Tuning a nanobody against a plant cytokinin enzyme

The starting design was a nanobody that lay against its target with CDR3 running along a strand and CDR2 resting on a helix. The target was cytokinin riboside 5'-monophosphate phosphoribohydrolase from flowering plants (Mesangiospermae), possibly just one domain of it. All structures and binding effects here were computed, and none has been tested at the bench.

Target sequence: MARQADAFIALPGGYGTLEELLEVITWAQLGIHDKPVGLLNVDGYYNSLLSFIDKAVDEGFIAPSARHIIVSAQNAQELLSKLEV

Starting nanobody: QVQLQESGGGLVQPGGSLRLSCTASESIERILVMGWYRQISGKERELVARIYFGDGPTDYSDSVKGRFTITRDNTKNTVYLQMNSLKRGDTAVYYCNAHLGYRLRLRQIWGQGTQVTVSS

Co-folded model of the target and the binder:
């Protein structure tokens, strides 16, 4: 449950990881949780996803405030620091 | 439910050494990072040292760099904090901490705390 987590972190993964990532982002947009959502971008694995999200913001499909739901970093040390965990 | 079992600590003279250990019980949750925080009386809990279970980097607070060393036993969910050249300012309750992951969920757990007293 979202209440039992301090944060959400997506490691490099496939469709299941992306499904859960988008789900927790949407929950944050709806106010269902207020936990930080992190994206562990090892070796730039998620660069294309982040670029797509930025384009969706530019095109008006994602609000600029919703873009800031995701915090990313290229390693776990930096990411955990940014999530304040 | 994951539990942290701490050992070590106690009373030591300035310049002395102590070694803390902390073991996480088995779980389906993956350990991402383990380490210690400390609470000096009258202050907020602060990071001392932690080690990341993936690629193994470490974080140390500036106040302990060069004196404390955190290590991991690769065959167990155990970390050790070797505390050398202890100073009176290191007196605190030391709490083991772990970040646990399951799917995308990340949560923290804390040990009971271990008193370390540096006094002559």
């Amino acid at each position: 449950m979202a209440r039992q987590a301090d944060a959400f972190i997506a490691l490099p993964g496939g469709y299941g990881t992306l499904e859960e990532l988008l789900e927790v982002i949407t929950w944050a947009q709806l106010g269902i949780h207020d936990k930080p959502v992190g994206l562990l971008n090892v070796d730039g694995y998620y660069n294309s996803l982040l670029s797509f999200i930025d384009k969706a913001v530019d095109e008006g499909f994602i609000a600029p405030s919703a873009r800031h739901i995701i915090v990313s970093a290229q390693n776990a040390q930096e990411l955990l620091s940014k999530l304040e965990v | 439910q994951v539990q942290l079992q701490e050992s070590g600590g106690g009373l030591v003279q300035p310049g002395g050494s102590l070694r803390l250990s902390c073991t996480a019980s088995e779980s389906i949750e993956r350990i991402l990072v383990m380490g210690w925080y400390r609470q000096i009386s009258g202050k907020e809990r602060e990071l001392v040292a932690r080690i990341y279970f993936g690629d193994g980097p470490t974080d140390y607070s500036d106040s302990v760099k060069g004196r404390f060393t955190i290590t991991r036993d690769n065959t167990k969910n155990t970390v050790y904090l070797q505390m050398n050249s202890l100073k009176r300012g290191d007196t605190a309750v030391y709490y083991c901490n772990a970040h646990l992951g399951y799917r995308l969920r990340l949560r923290q757990i804390w040990g009971q705390g271990t008193q370390v007293t540096v006094s002559s």

Numbering runs sequentially along each chain, with no antibody scheme. In CDR3, L104 and L106 paired their backbones with the target between D6 and I9, while R103 formed a salt bridge with target E20 and H99 touched target V85. Y52 in CDR2 and V33 in CDR1 leaned on the target helix carrying A76, Q77 and L80. A script chose the substitutions, applying each set to the best design so far, the parent sequence.

Relative to the parent sequence, the first step, Y52M, T58I and H99Q, was predicted to bind worse. Y52 had covered target A76, Q77 and L80, and the T58 backbone had hydrogen-bonded to Q77. The variant had no reliable pose, so I can only suspect that flexible methionine replaced the flat ring poorly.

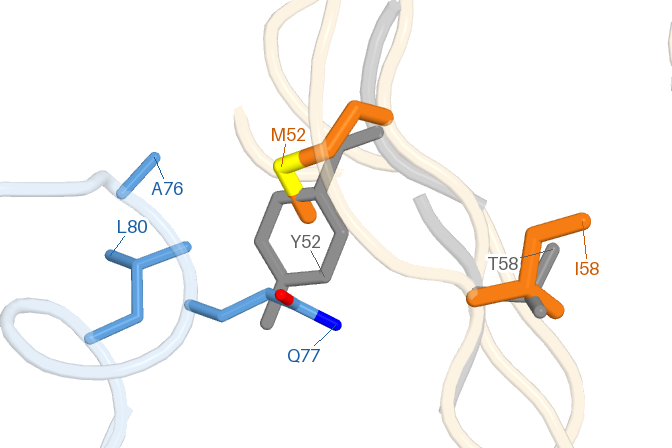
Y52M and T58I laid onto the parent's pose near target A76, Q77 and L80, with old side chains gray, new ones orange and target residues blue. The close-ups each come from a single predicted structure, whose polar contacts are dashed; a bond that most other predictions lack is treated as absent in the text.

The way I see it, Y52W, T58Q and H99V were a predicted loss for binding. Tryptophan kept an aromatic ring at the helix but added bulk, and valine shortened the side chain facing target V85. The model could not place this variant with confidence, leaving the cause open.

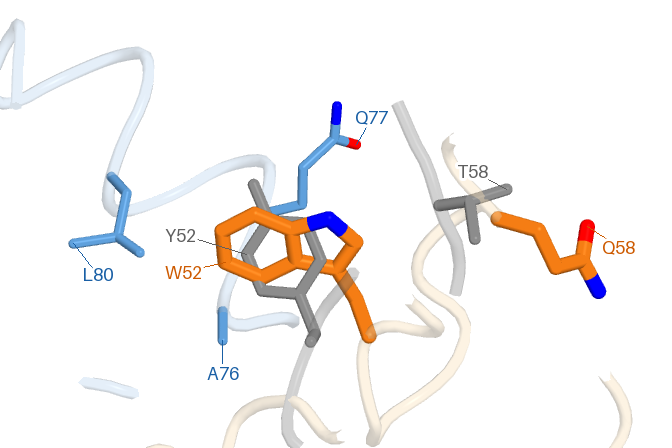
Y52W and T58Q beside target A76, Q77 and L80.

With L104Y, R105T and L106T swapped in, the nanobody ended up a much weaker binder in the prediction. L104 had nestled among target I9, A10, T17, E20 and L21, R105 against A5 and F8, and L106 against A7 and I9. No dependable pose emerged, plausibly because so much of the loop's nonpolar surface changed at once.

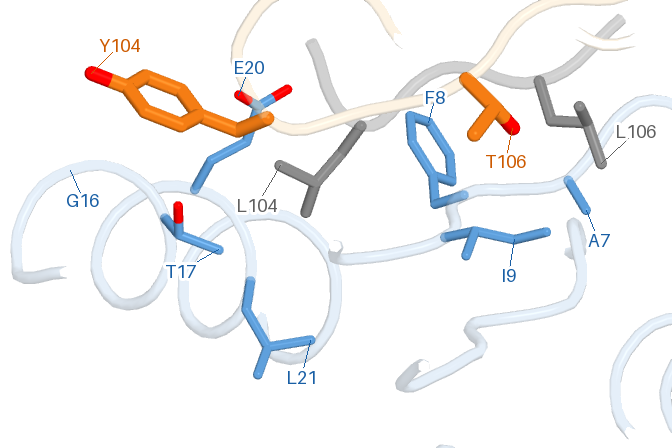
L104Y and L106T with target A7, F8, I9, T17, E20 and L21.

Against the same parent, the variant with D55N and R103S was expected to bind worse. D55 in CDR2 had no lasting contact, whereas R103 had paired with target E20. Serine has neither the reach nor the charge for that salt bridge, a likely cost, though the pose was too uncertain to confirm it.

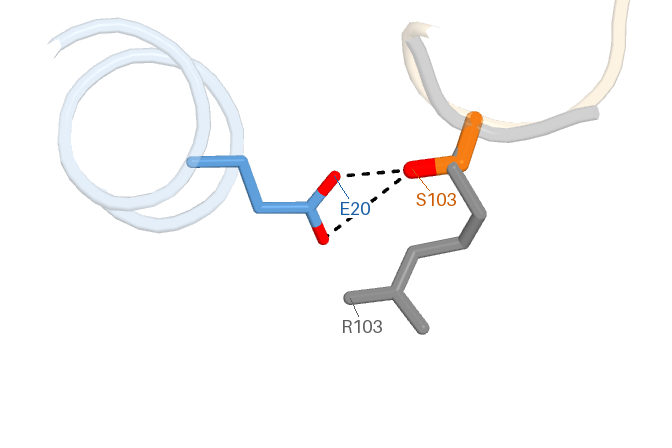
R103S next to target E20.

I read Y52R and T58V as a large predicted loss. Arginine put a charge where tyrosine had covered the largely nonpolar patch at target A76 and L80. Position 58 had bonded through its backbone, which valine retains, so I suspect the arginine more, but there was no trustworthy pose to check.

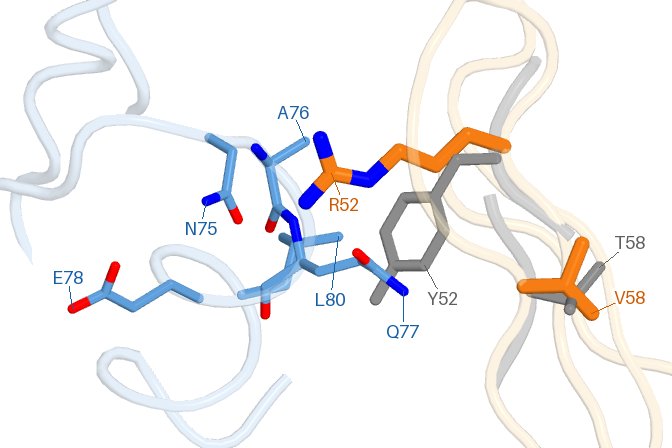
Y52R and T58V laid onto the parent's pose near target A76, Q77 and L80.

Swapping in R103Q, L106K and R107D left a binder predicted to be far weaker. Glutamine gave up the charge facing target E20, lysine brought one to nonpolar A7 and I9, and aspartate replaced an arginine that had grazed the target's acidic D6. Each could have hurt, and the model found no convincing placement.

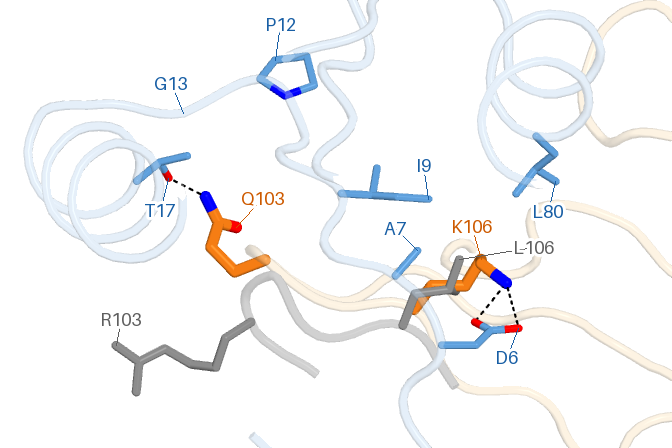
L106K and R103Q with target D6, A7, I9 and T17.

Compared with the parent, the design carrying R103Q, L104Y and Q108A was predicted to bind much worse. Q108 had made a backbone hydrogen bond to target D6, which alanine need not prevent. The pose was again unresolved, but the missing charge near target E20 and the bulky ring at leucine's site seemed likelier problems.

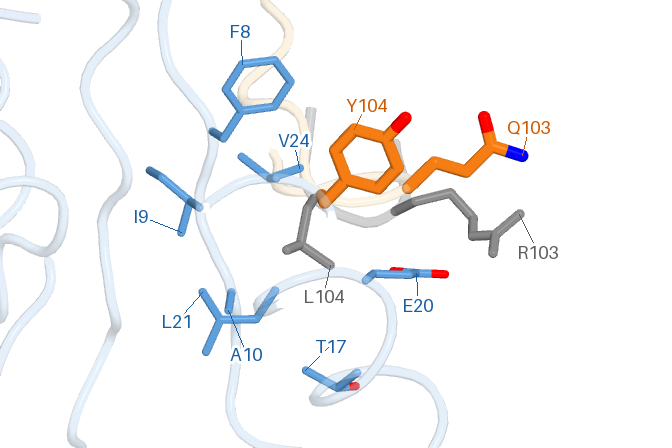
L104Y and R103Q with target I9, A10, T17, E20 and L21.

To my eye, V33I, L104Y and L106E were a heavy loss for predicted binding. Isoleucine modestly enlarged the residue touching target L80, while tyrosine and glutamate replaced both CDR3 leucines. No pose was credible, though burying an acid against target A7 and I9 would be expected to be costly.

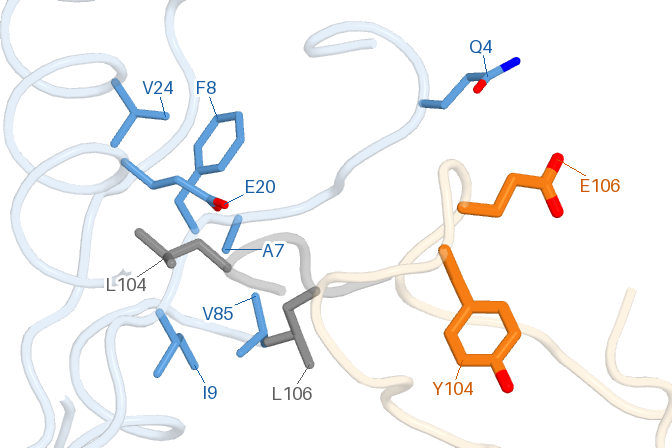
L104Y and L106E laid onto the parent's pose near target A7, F8, I9 and E20.

With E29D, G101A and Q108E in place, the nanobody came out a stronger binder in the model. G101 had made no steady contact, but alanine's methyl group met target L11, which D29 in CDR1 also newly brushed. Position 108 traded its bond to target D6 for a light touch on Q4. Binder L32 gained target A76 and L80, and L106 reached L80 too, although it lost its backbone bond to D6 and both R103 and R105 shed some packing. The added nonpolar contact may have outweighed those losses. All three substitutions were carried forward.

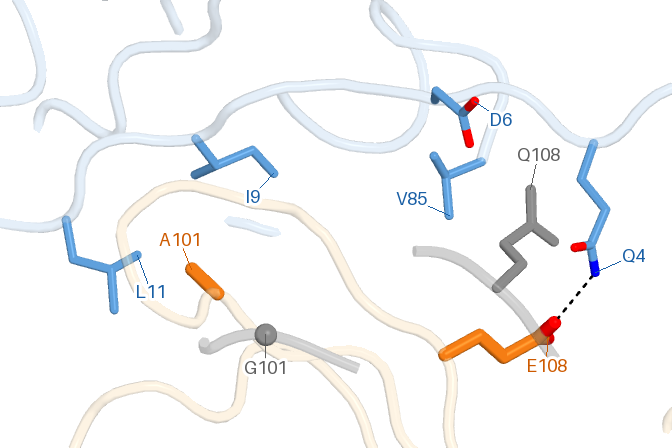
Q108E and G101A with target Q4, D6, I9 and L11.

Relative to that new parent, the variant with R30T and H99Y was predicted to bind better. R30 in CDR1 had only skimmed target L11, and the compact threonine settled against it. Tyrosine kept histidine's contact with target V85, perhaps covering it more fully. Binder L32 let go of target A76 and L106 lost its backbone bond to A7, but the pair was kept.

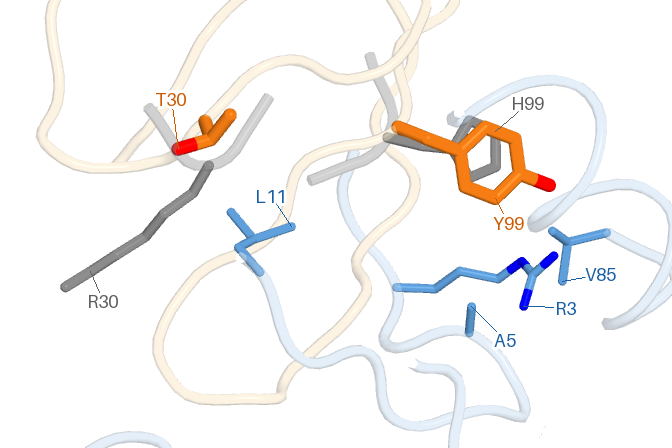
H99Y and R30T with target R3, A5, L11 and V85.

As I see it, R50S, L106I and I109W were a predicted loss. In the parent, L106 now bonded to the backbone of target A5 and touched A5, A7, I9, L80 and V85. Isoleucine, which branches closer to the backbone, kept the bond but missed L80 and V85. Serine dropped R50's faint contact with target V85, and binder D59 lost its hydrogen bond to Q77. Tryptophan added target M1 to I109's contact with A2, apparently too little to compensate.

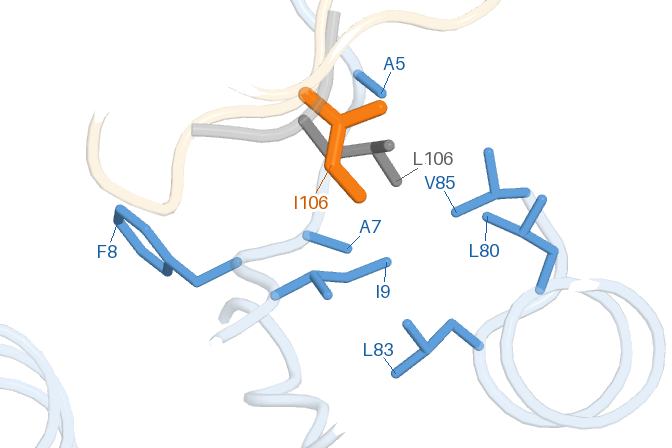
L106I among target A5, A7, I9, L80 and V85.

Swapping in Y99H, L106I and E108W gave a far weaker binder by prediction. In the parent, E108 held target R3 by both a backbone hydrogen bond and a salt bridge, whereas tryptophan merely rested on A5. Histidine only grazed target L80 and V85, and isoleucine again fell short of both. Losing the R3 anchor may explain why this drop was larger than the previous one.

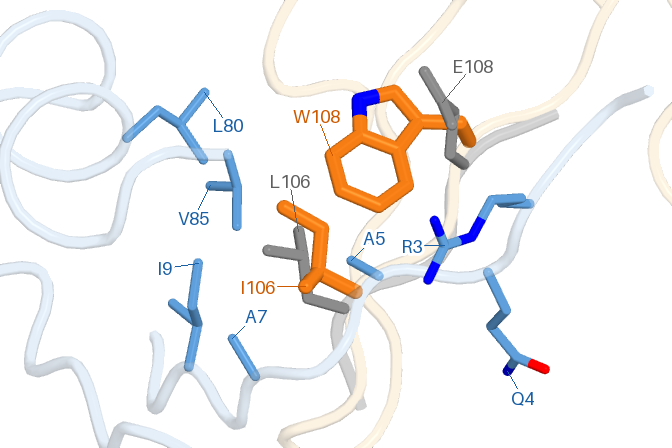
L106I and E108W with target R3, A5, I9, L80 and V85.

Next to the parent, the design with G54D, D55N and Y102H was expected to bind better. None of the old residues had steadily touched the target. D54 now lay against target A76 and hydrogen-bonded to its backbone, N55 lightly met N75, and H102 stayed out of contact. An aspartate suits exposed backbone amides near the start of a helix, making D54 the likeliest contributor, though it was not tried alone. All three joined the parent sequence.

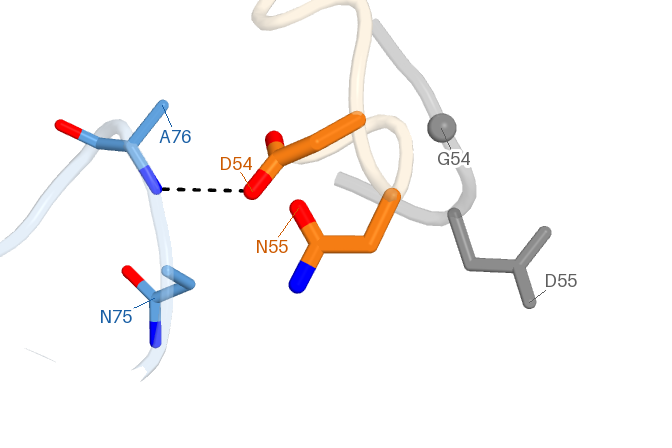
G54D and D55N beside target N75 and A76.

My reading of L32I, Y99G and R105L was a loss for modeled binding. Glycine abandoned target V85, position 32 moved from target L80 to I9, and binder A101 lost L11. Leucine at 105 kept target F8 and added K35, and the CDR3 leucines gained contacts along the strand. Those gains seemingly could not repay the uncovered nonpolar surface.

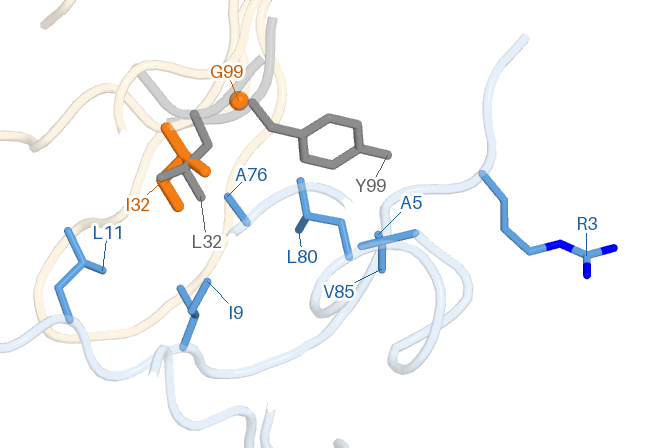
L32I and Y99G with target I9, L11, L80 and V85.

With D54M, R105N and I109L, the nanobody ended up a weaker predicted binder. Methionine gave up the hydrogen bond to target A76 and touched L40 instead, while binder Y52 lost L80 and D59 lost its bond to Q77. Asparagine left target F8 to bond with Q4, and position 109 stayed on A2. The loosened CDR2 looked like the main cost.

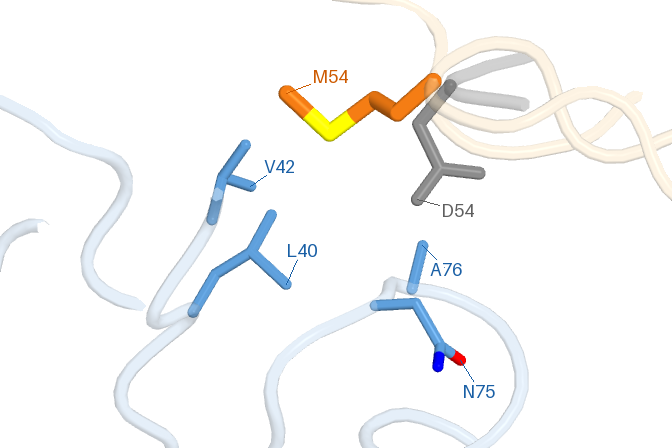
D54M near target L40, N75 and A76.

Relative to the parent sequence, Y52L, D54L and L104W made predicted binding far worse. They removed the ring and the aspartate that held the target helix at A76, and put the largest side chain where leucine had fitted against target A10, E20 and L21. Crowding was plausible, but the model settled on no pose.

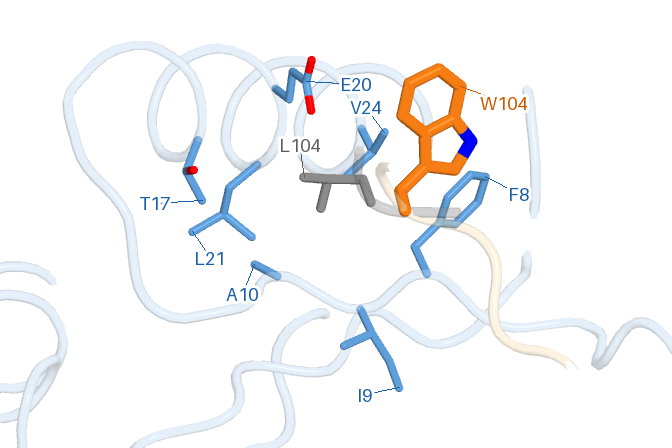
L104W with target I9, A10, E20 and L21.

In my view, Y52L, Y99L and R105D were a large predicted loss. The tyrosines covering the target's A76 to L80 patch and V85 both shrank, and a short acid replaced the long arginine lying on target F8. With the placement uncertain, the blame could not be divided.

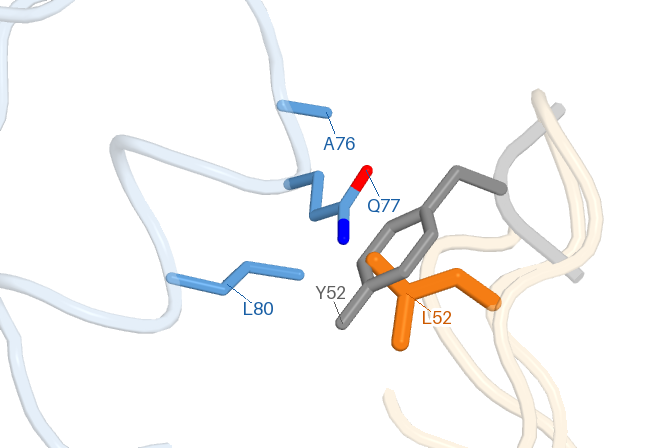
Y52L facing target A76, Q77 and L80.

Putting in V33A, L104V and L106P made for a much weaker binder in the model. Valine preserved the contacts of L104, but alanine no longer reached target L80. Proline, which lacks a backbone NH, lost the bond to target A5 and kept only A7 and I9. Binder W110 also lost its backbone bond to target M1, suggesting that the strand pairing had frayed.

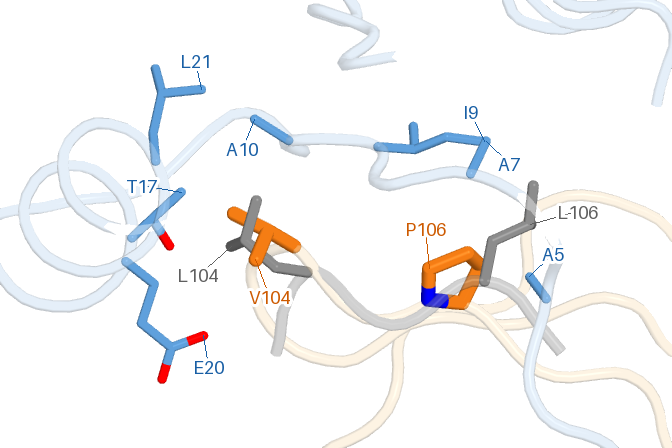
L104V and L106P with target A5, A7, I9, A10, E20 and L21.

Compared with the parent, the variant with Y52L, R105D and E108Q was predicted to bind much worse. Leucine touched target N75 and Q77 but left A76 and L80, and binder D54 and L32 lost their holds on that helix. Aspartate moved from target F8 to A5, while glutamine released R3 and bonded to D6, as in the starting design. Both the helix patch and the strand's end appeared to suffer.

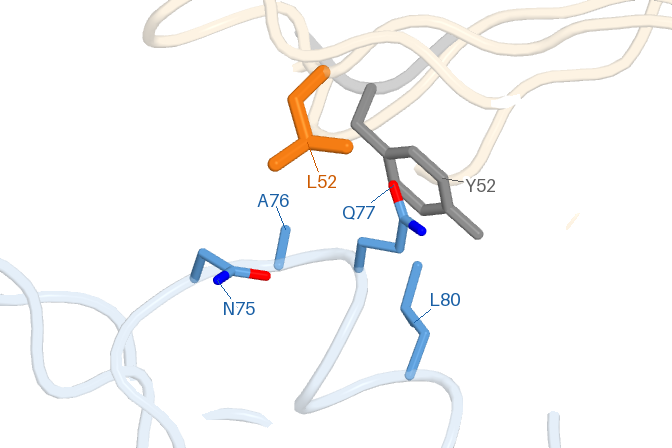
Y52L with target N75, A76, Q77 and L80.

The best design overall carried E29D, R30T, G54D, D55N, H99Y, G101A, Y102H and Q108E. It was predicted to bind far better than the start, with moderate confidence in its modeled interface.

Final nanobody: QVQLQESGGGLVQPGGSLRLSCTASESIDTILVMGWYRQISGKERELVARIYFDNGPTDYSDSVKGRFTITRDNTKNTVYLQMNSLKRGDTAVYYCNAYLAHRLRLREIWGQGTQVTVSS

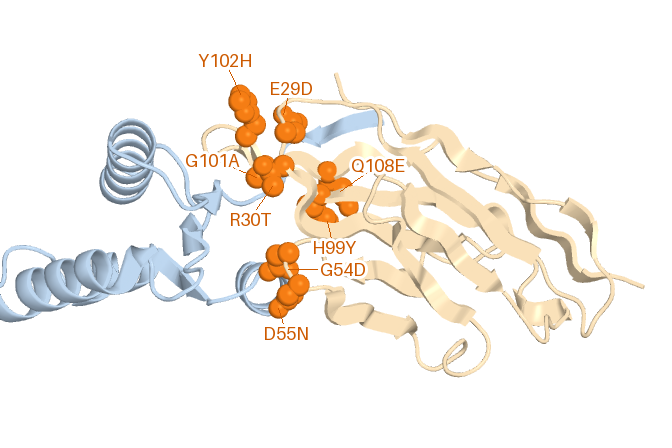
The whole final complex, with the target pale blue, the nanobody pale orange and the side chains that differ from the start as orange spheres.

The predictions favored a CDR3 that paired its backbone with the target's N-terminal stretch, continuing into framework residue W110. They favored leucine at binder 104 against target A10, E20 and L21, and leucine at 106 spanning from the strand to L80 and V85. Around these sat R103 and E108, matching the charges of target E20 and R3, and the long R105 on target F8. Beyond the strand, they favored tyrosines at 52 and 99 over the helix and target V85, aliphatic residues at 32 and 33 on L80, aspartates at 54 and 59 bonding to A76 and Q77, and small residues at 30 and 101 against L11.

Since substitutions always came in groups, these preferences remain inferences. The predictions argued against bulky rings at 104, against charged, beta-branched or proline residues at 106, and against giving up either tyrosine or either salt bridge.